Reading a Binder Against the TY-Chap N-terminal Domain-Containing Protein of Actinomadura sp. WAC 06369

Target: MIVLWWAGSEMEWEEFSDGLALELPDLAAGTYVVISEPGSAGEGRYIQFVQEQDKLTVEVVANCFLASDKRASVEGEQAIRAAGWSRRQGSEAGNWFSMLSWPAYSEDYQRLAEMVVVALCDGYGIEDVGTWRYKAWDESRGGRDVELTRLGLAAC
Starting binder: NEDDEDEDEEFEFTEEELAEIAKKYKDDEEFRAKLIELAGKYAERSPRLDNGFNVFAKNIDEDKEIALEALRAFLKELLKAEKRAQ

Structure prediction before any mutation:
Amino acid sequence: MIVLWWAGSEMEWEEFSDGLALELPDLAAGTYVVISEPGSAGEGRYIQFVQEQDKLTVEVVANCFLASDKRASVEGEQAIRAAGWSRRQGSEAGNWFSMLSWPAYSEDYQRLAEMVVVALCDGYGIEDVGTWRYKAWDESRGGRDVELTRLGLAAC
Amino acid sequence: NEDDEDEDEEFEFTEEELAEIAKKYKDDEEFRAKLIELAGKYAERSPRLDNGFNVFAKNIDEDKEIALEALRAFLKELLKAEKRAQ
Repeated sequence: MIVLWWAGSEMEWEEFSDGLALELPDLAAGTYVVISEPGSAGEGRYIQFVQEQDKLTVEVVANCFLASDKRASVEGEQAIRAAGWSRRQGSEAGNWFSMLSWPAYSEDYQRLAEMVVVALCDGYGIEDVGTWRYKAWDESRGGRDVELTRLGLAAC
Repeated sequence: NEDDEDEDEEFEFTEEELAEIAKKYKDDEEFRAKLIELAGKYAERSPRLDNGFNVFAKNIDEDKEIALEALRAFLKELLKAEKRAQ
């Protein structure tokens, strides 16, 4: 089956970026957010945000945790690095990592959201994030689910 | 607060340890079933754990280097998750 076609769940990258930039500043300390590719349990690409008391950390899955058919190309990895993502010091075995000191200005969140878009779009060649889903929870409140209604994605 | 960099030192695995665990996964049905059960238990809230396990299992016979890298990540996340559940 060819799945290169528009299927009615399309979301523009600008809409995704705007939704992220609106939600990230309001995350309480202790909150985790995972945004992931559907239909491939444990094999899909994903982004994770962790809001700590003094920083928001974010990671994008790297090739070392992906099967060959999900990996970014060399050019894709170059795009991710050029956008400002880094791998852990002394190892190529970690995910792509970035951090934003908290609190931050709204333009900082916008820039971070744009970095995420570059990683997914240019890095991994993903054309439509609209079918991706999120899960968010607050570890400081017993793992209670968090709603991110402005993200524009379905919860899982 | 804690982050992944600090906990990496607590749950370190040598190449030999990873290879032994991978061999046991292949050879011991009971061990394999238990690992699958544990992976499923924590998959929902730990994408590293979930991806690490599935990439390991898919590549254990295809690409040992990829499989052992994924196993390392899976085991670190599993031990963190088990520690938190205690």

All structures here, and all changes in binding, are computed predictions, not measurements.

1. Q: Binder residue D4 sits in the loop at the start of the chain, where its acid forms a salt bridge with R88 of the target. What follows from the swap D to G at position 4, which removes the side chain altogether? A: The swap is predicted to be harmless, scoring about level with the starting design, which stays the running best. G4 has no lasting contact with the target. The bridge to R88 probably contributes little.

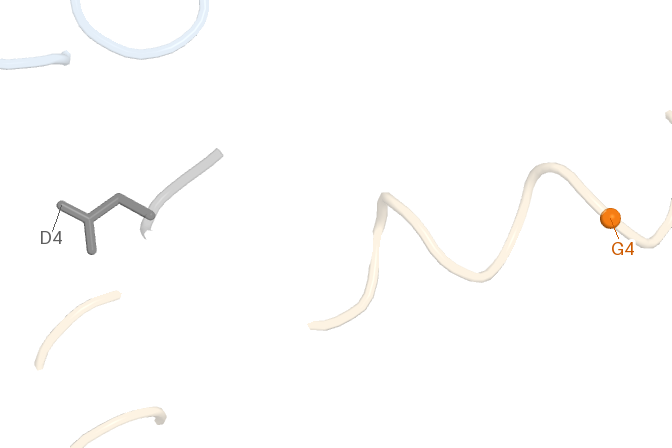
D to G at position 4, with the old side chain gray, the new one orange and the old binder laid onto the new pose; no target residue is close enough to be drawn. Only one of the repeated predictions is pictured each time, with dashes for its possible hydrogen bonds; some don't hold up in repeat predictions, and the text doesn't count them.

2. Q: Three swaps arrive together: E to Y at position 2, D to I at position 50 and N to F at position 51. E2 is a loop residue without a steady target contact. D50 and N51, on helix 4, both hydrogen-bond to the target's backbone, D50 at G42 and N51 at G44, and N51 also lies against Y46. Do larger, greasier side chains serve here? A: The variant is strongly disfavored by the calculation and is dropped. None of the new side chains can be placed reliably. Losing polar groups beside exposed backbone may contribute, but the three effects cannot be separated.

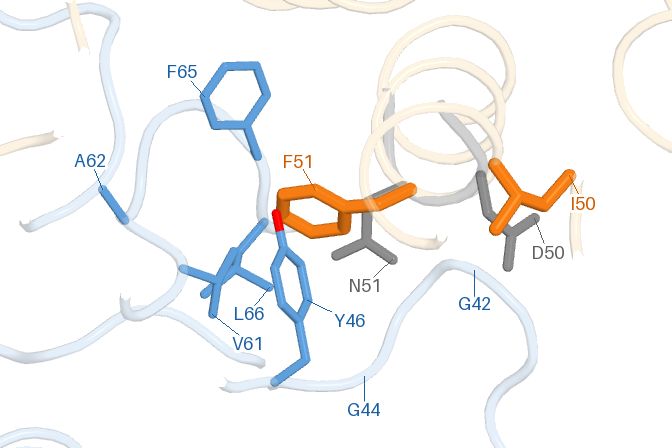
D to I at position 50 and N to F at position 51, laid onto the earlier pose, with target residues G42, G44, Y46 and F65 among those drawn.

3. Q: Next come E to L at position 5, R to Y at position 45 and P to L at position 47. E5 has no steady contact. R45, on helix 3, lies along W137, hydrogen-bonds to the backbone of G143 and pairs with D145; P47 rests against V34 and Y46. Can tyrosine and leucine take over? A: This variant scores far below the running best, which is kept. The new side chains have no dependable position. Tyrosine carries no positive charge to offer D145, a likely part of the loss, though the swaps are not tested apart.

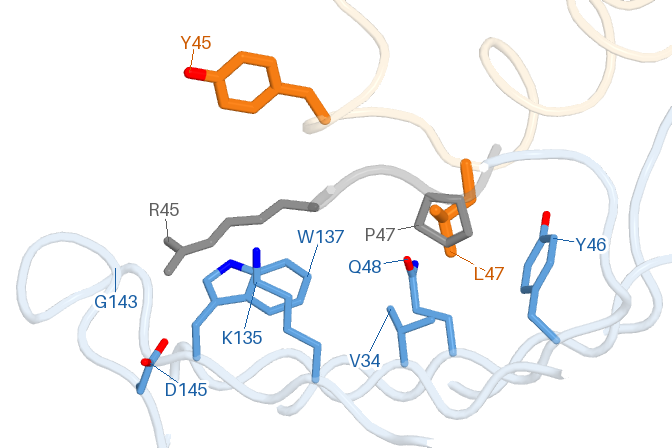
R to Y at position 45 and P to L at position 47, with target residues V34, Y46, W137, G143 and D145 among those drawn.

4. Q: E44, on helix 3, lies against the target's K135 and forms a salt bridge with it. What does E to R at position 44 do? A: It is predicted to weaken binding, so E44 stays. R44 has no trustworthy placement in the model. The likely reason is charge: arginine and K135 are both positive and should repel.

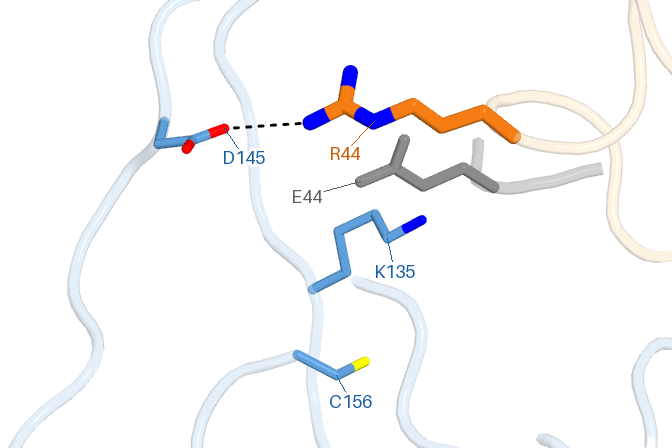
E to R at position 44, with target residues K135, D145 and C156 drawn.

5. Q: Back to loop residue D4 and its salt bridge with R88. If the charge is kept but the side chain lengthened, D to E at position 4, does the bridge improve? A: The calculation sees practically no difference, and D4 is retained. E4 makes no steady contact, while elsewhere R48 settles against F65, N51 against E43 and E69 against C64. As with glycine, this position seems to have little say.

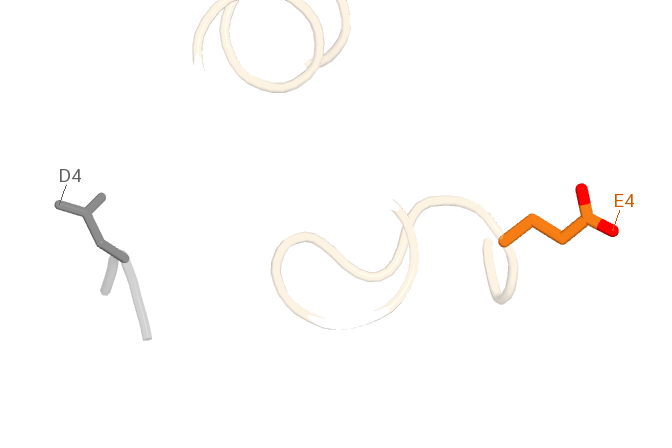
D to E at position 4, with the old binder laid onto the new pose; no target residue is close enough to be drawn.

6. Q: E44 still bridges to K135. What if the acid stays but the side chain shortens, E to D at position 44? A: The swap is computed to be favorable, and D44 enters the running best. The pose shifts; D44 keeps the salt bridge, and its backbone now hydrogen-bonds to K135. A shorter acid may simply fit better beside this lysine.

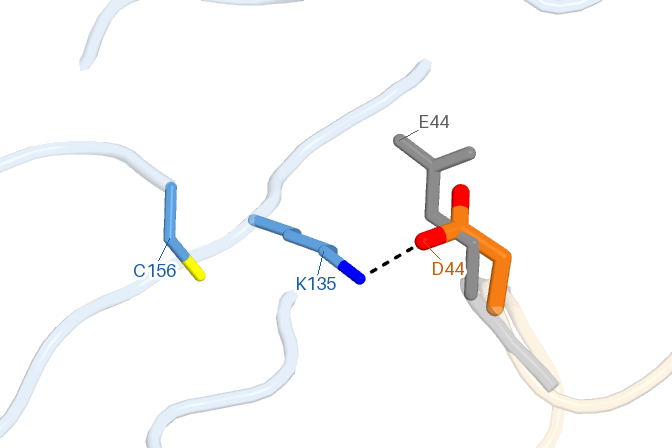
E to D at position 44, with target residues K135 and C156 drawn.

7. Q: In the shifted pose, D50 on helix 4 only grazes the target's A41 and G42. What changes with D to S at position 50? A: Binding is predicted to strengthen by a large margin, and S50 is carried forward. S50 itself merely brushes G42, but its neighbors gain: the side chains of N51 and N54 hydrogen-bond to the backbone of E43 and G42, respectively, and N54 also lies against E43. Removing a negative charge near the acidic E43 may be what helps.

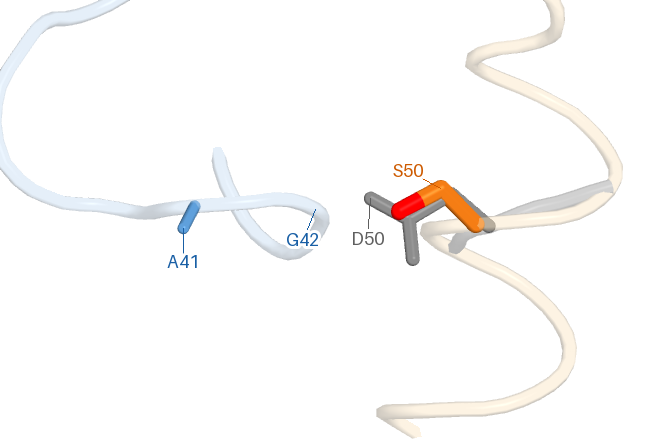
D to S at position 50, with target residues A41 and G42 drawn.

8. Q: Consider E to W at position 5, R to K at position 48 and G to I at position 52. E5 lightly meets Q89, R48 pairs with E59 and covers F65, and G52 just reaches F65. Is more bulk welcome? A: The trio is predicted to be very harmful, and the running best is unchanged. W5 finds no steady contact; K48 keeps E59 and gains Y46 but leaves F65, which I52 now covers. The pose shifts, and N51 loses contacts with G42, E43 and Y46. Which swap is to blame remains unknown.

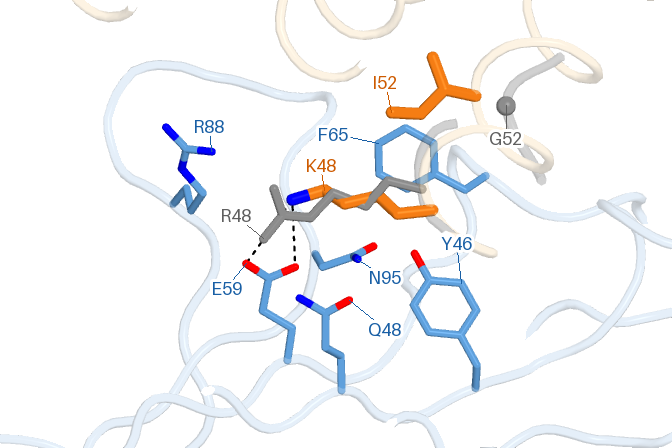
R to K at position 48 and G to I at position 52, with target residues Y46, E59 and F65 among those drawn.

9. Q: K24 lies on helix 2 and has no steady contact with the target. Does K to R at position 24, one positive charge for another, matter? A: It scores below the running best and is not kept. R24 touches nothing on the target either. At the interface, D44 and V55 move against K135 and F65, while N51 loses its bonds to G42 and E43. The contacts do not show why so distant a swap should cost anything.

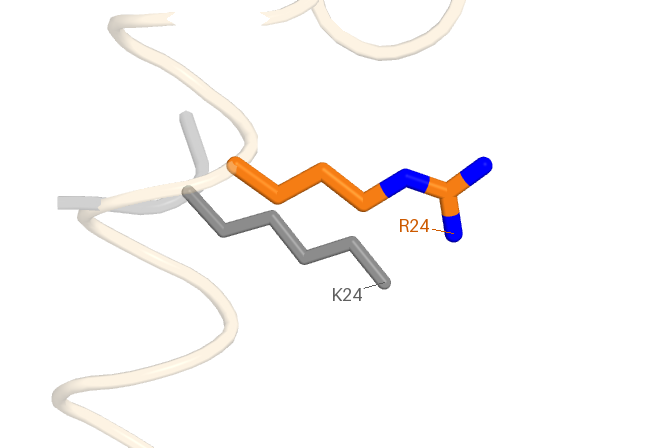
K to R at position 24; no target residue is close enough to be drawn.

10. Q: I60, on helix 4, also lacks a steady target contact. What does trimming it do, I to V at position 60? A: The swap is computed to be unfavorable, and I60 remains. V60 stays clear of the target, and the interface rearranges just as it does with R24. Again the contacts offer no clear cause.

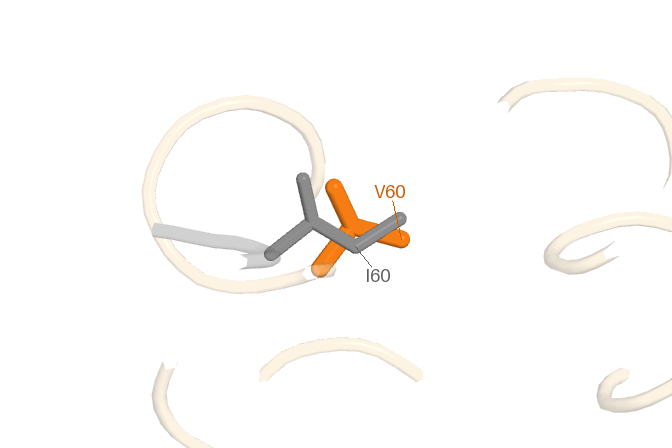
I to V at position 60; no target residue is close enough to be drawn.

11. Q: On helix 3, I36 is another residue with no steady hold on the target. Can it become polar, I to S at position 36? A: The calculation disfavors this heavily, and I36 is kept. No contact with the target is seen to change, so the interface does not explain the drop. A small polar residue in place of a greasy one may disturb the binder's own fold.

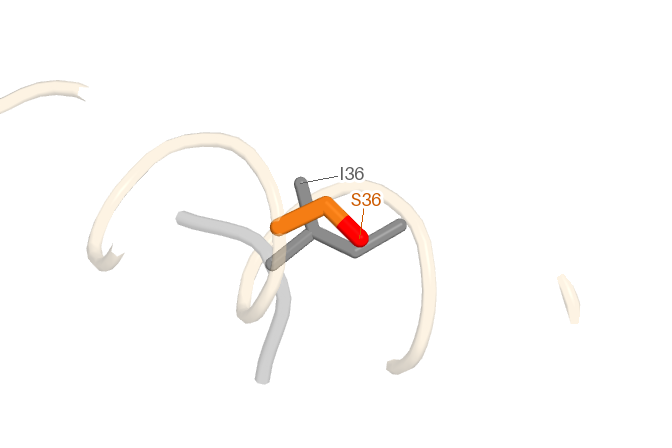
I to S at position 36; no target residue is close enough to be drawn.

12. Q: Three helix 4 swaps come together: P to F at position 47, R to E at position 48 and N to D at position 54. P47 rests on V34 and Y46, R48 pairs with E59 and covers F65, and N54 hydrogen-bonds to the backbone of A41 and G42. What happens? A: Binding is predicted to weaken greatly, and all three are rejected. F47 keeps its partners, and E48 hydrogen-bonds to Y46, Q48 and N95 but faces the like-charged E59. D54 loses its steady contacts, and D44 its bridge to K135. The repulsion at E59 probably hurts, though its share is unknown.

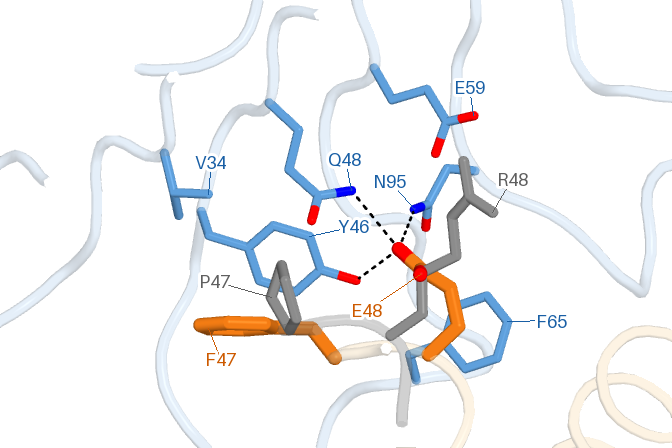
P to F at position 47 and R to E at position 48, with target residues V34, Y46, E59 and F65 among those drawn.

13. Q: R72, on helix 5, lies against the target's A93. Would a greasy residue do as well, R to I at position 72? A: The variant scores far below the running best, so R72 stays. I72 has no steady contact, and the pose shifts. R84 gains a salt bridge with E139, yet N51 loses its bonds to G42 and E43. Losing the touch on A93 seems too small to account for so large a drop.

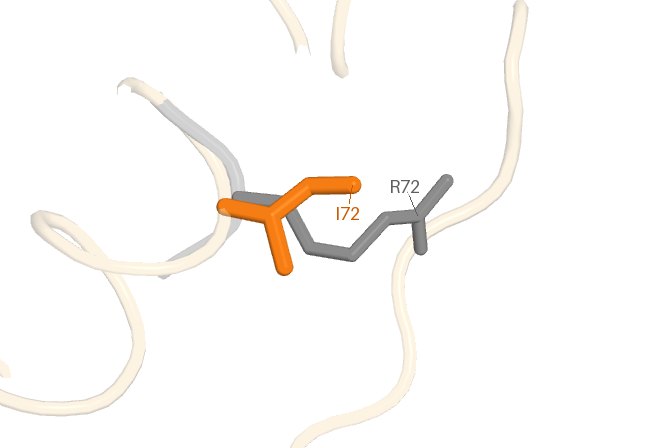
R to I at position 72, with the old binder laid onto the new pose; no target residue is close enough to be drawn.

14. Q: N51 is now richly connected: its backbone bonds to that of G42, its side chain bonds to the backbone of E43, G44 and F65, and it lies against Y46. What does N to F at position 51 do by itself? A: It is predicted to be severely harmful, and N51 is retained. F51 cannot be placed with confidence. Phenylalanine's side chain cannot make hydrogen bonds like these, which is the likely reason.

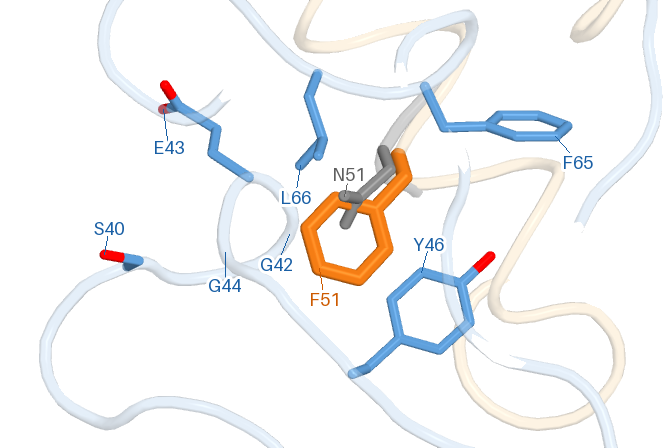
N to F at position 51, laid onto the earlier pose, with target residues G42, E43, G44, Y46 and F65 among those drawn.

15. Q: Now E to F at position 2, A to L at position 70 and A to V at position 73. E2 has no steady contact; on helix 5, A70 grazes C64 and A73 lies against F65. Does added grease help? A: The set is favored by the calculation, and all three swaps join the running best. F2 still meets nothing, while L70 and V73 both lie against F65. R48 gains a hydrogen bond to the backbone of A93, though N51 gives up its bonds to G42's backbone and E43. Fuller cover of aromatic F65 is a plausible cause, but the swaps are untested singly.

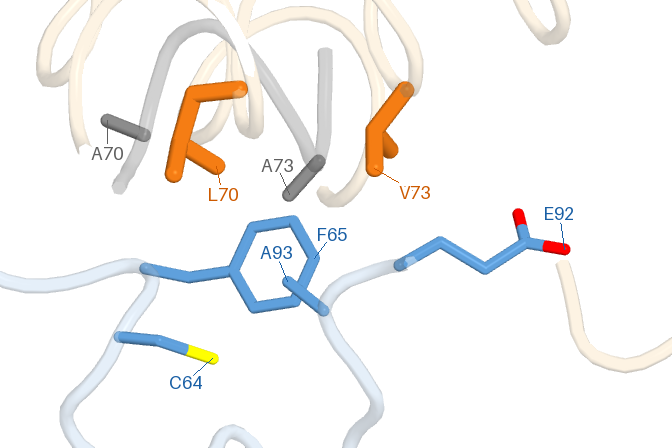
A to L at position 70 and A to V at position 73, with target residues C64, F65, E92 and A93 drawn.

16. Q: A19, on helix 2, has no steady target contact. Is there room for A to I at position 19? A: It is predicted to weaken binding badly, and A19 stays. I19 does not reach the target, but the pose shifts: R45 loses its salt bridge with D145, and E69 its hold on A93. Those losses fit the result; how the extra bulk leads to them is not shown.

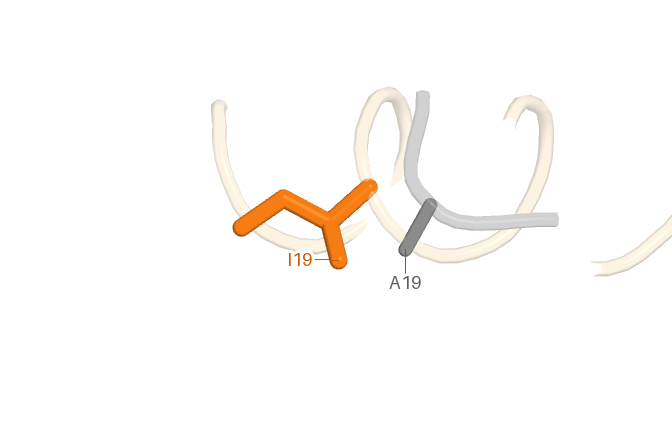
A to I at position 19, with the old binder laid onto the new pose; no target residue is close enough to be drawn.

17. Q: Take E to P at position 29, G to A at position 52 and K to R at position 83. E29 and K83 have no steady contact, and G52 slightly touches F65. Does the set matter? A: It is predicted to be harmless overall, level with the running best, which is left as it is. A52 lies against F65, but V55 leaves L66 and K76 loses its salt bridge with E92. Small gains and losses may cancel.

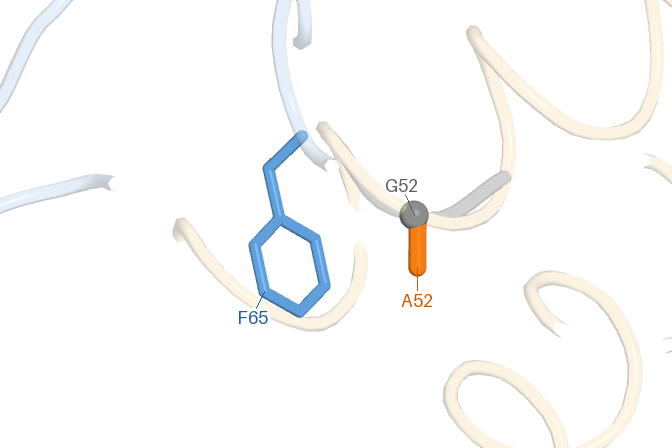
G to A at position 52, with target residue F65 drawn.

The overall best is therefore the variant with F2, D44, S50, L70 and V73, predicted to bind far better than the starting design.
Final binder: NFDDEDEDEEFEFTEEELAEIAKKYKDDEEFRAKLIELAGKYADRSPRLSNGFNVFAKNIDEDKEIALELLRVFLKELLKAEKRAQ

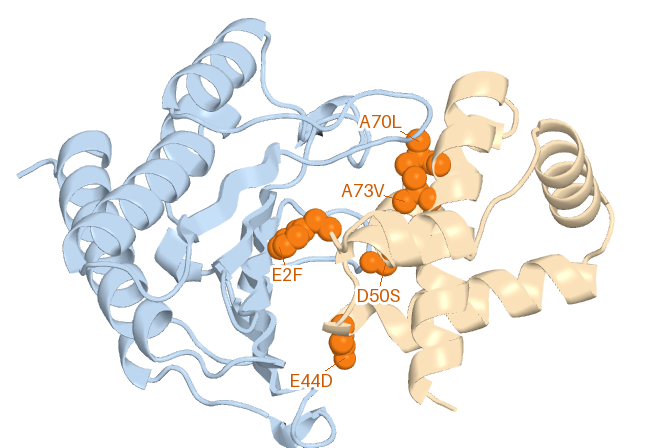
The whole final complex, with the target pale blue, the binder pale orange and the side chains that differ from the start shown as orange spheres.

What, then, does this target want from a binder? The predictions favor a short acid at position 44 facing K135, where arginine is disfavored. At position 50 they favor small, uncharged serine over aspartate. Position 51 calls for asparagine, whose side chain bonds to the target's backbone around G44 and F65; phenylalanine fails there even alone. Greasy side chains at positions 70 and 73 suit F65, though that support comes from a combined variant. R45, beside W137 and D145, P47, against V34 and Y46, R48, near F65 and A93, and N54, at G42, look worth keeping, but their replacements are tested only in groups. The salt bridge from position 4 to R88 appears dispensable. Finally, avoid treating residues away from the interface as free: swaps at positions 19, 24, 36 and 60 are all predicted to cost binding, for reasons the contacts do not settle.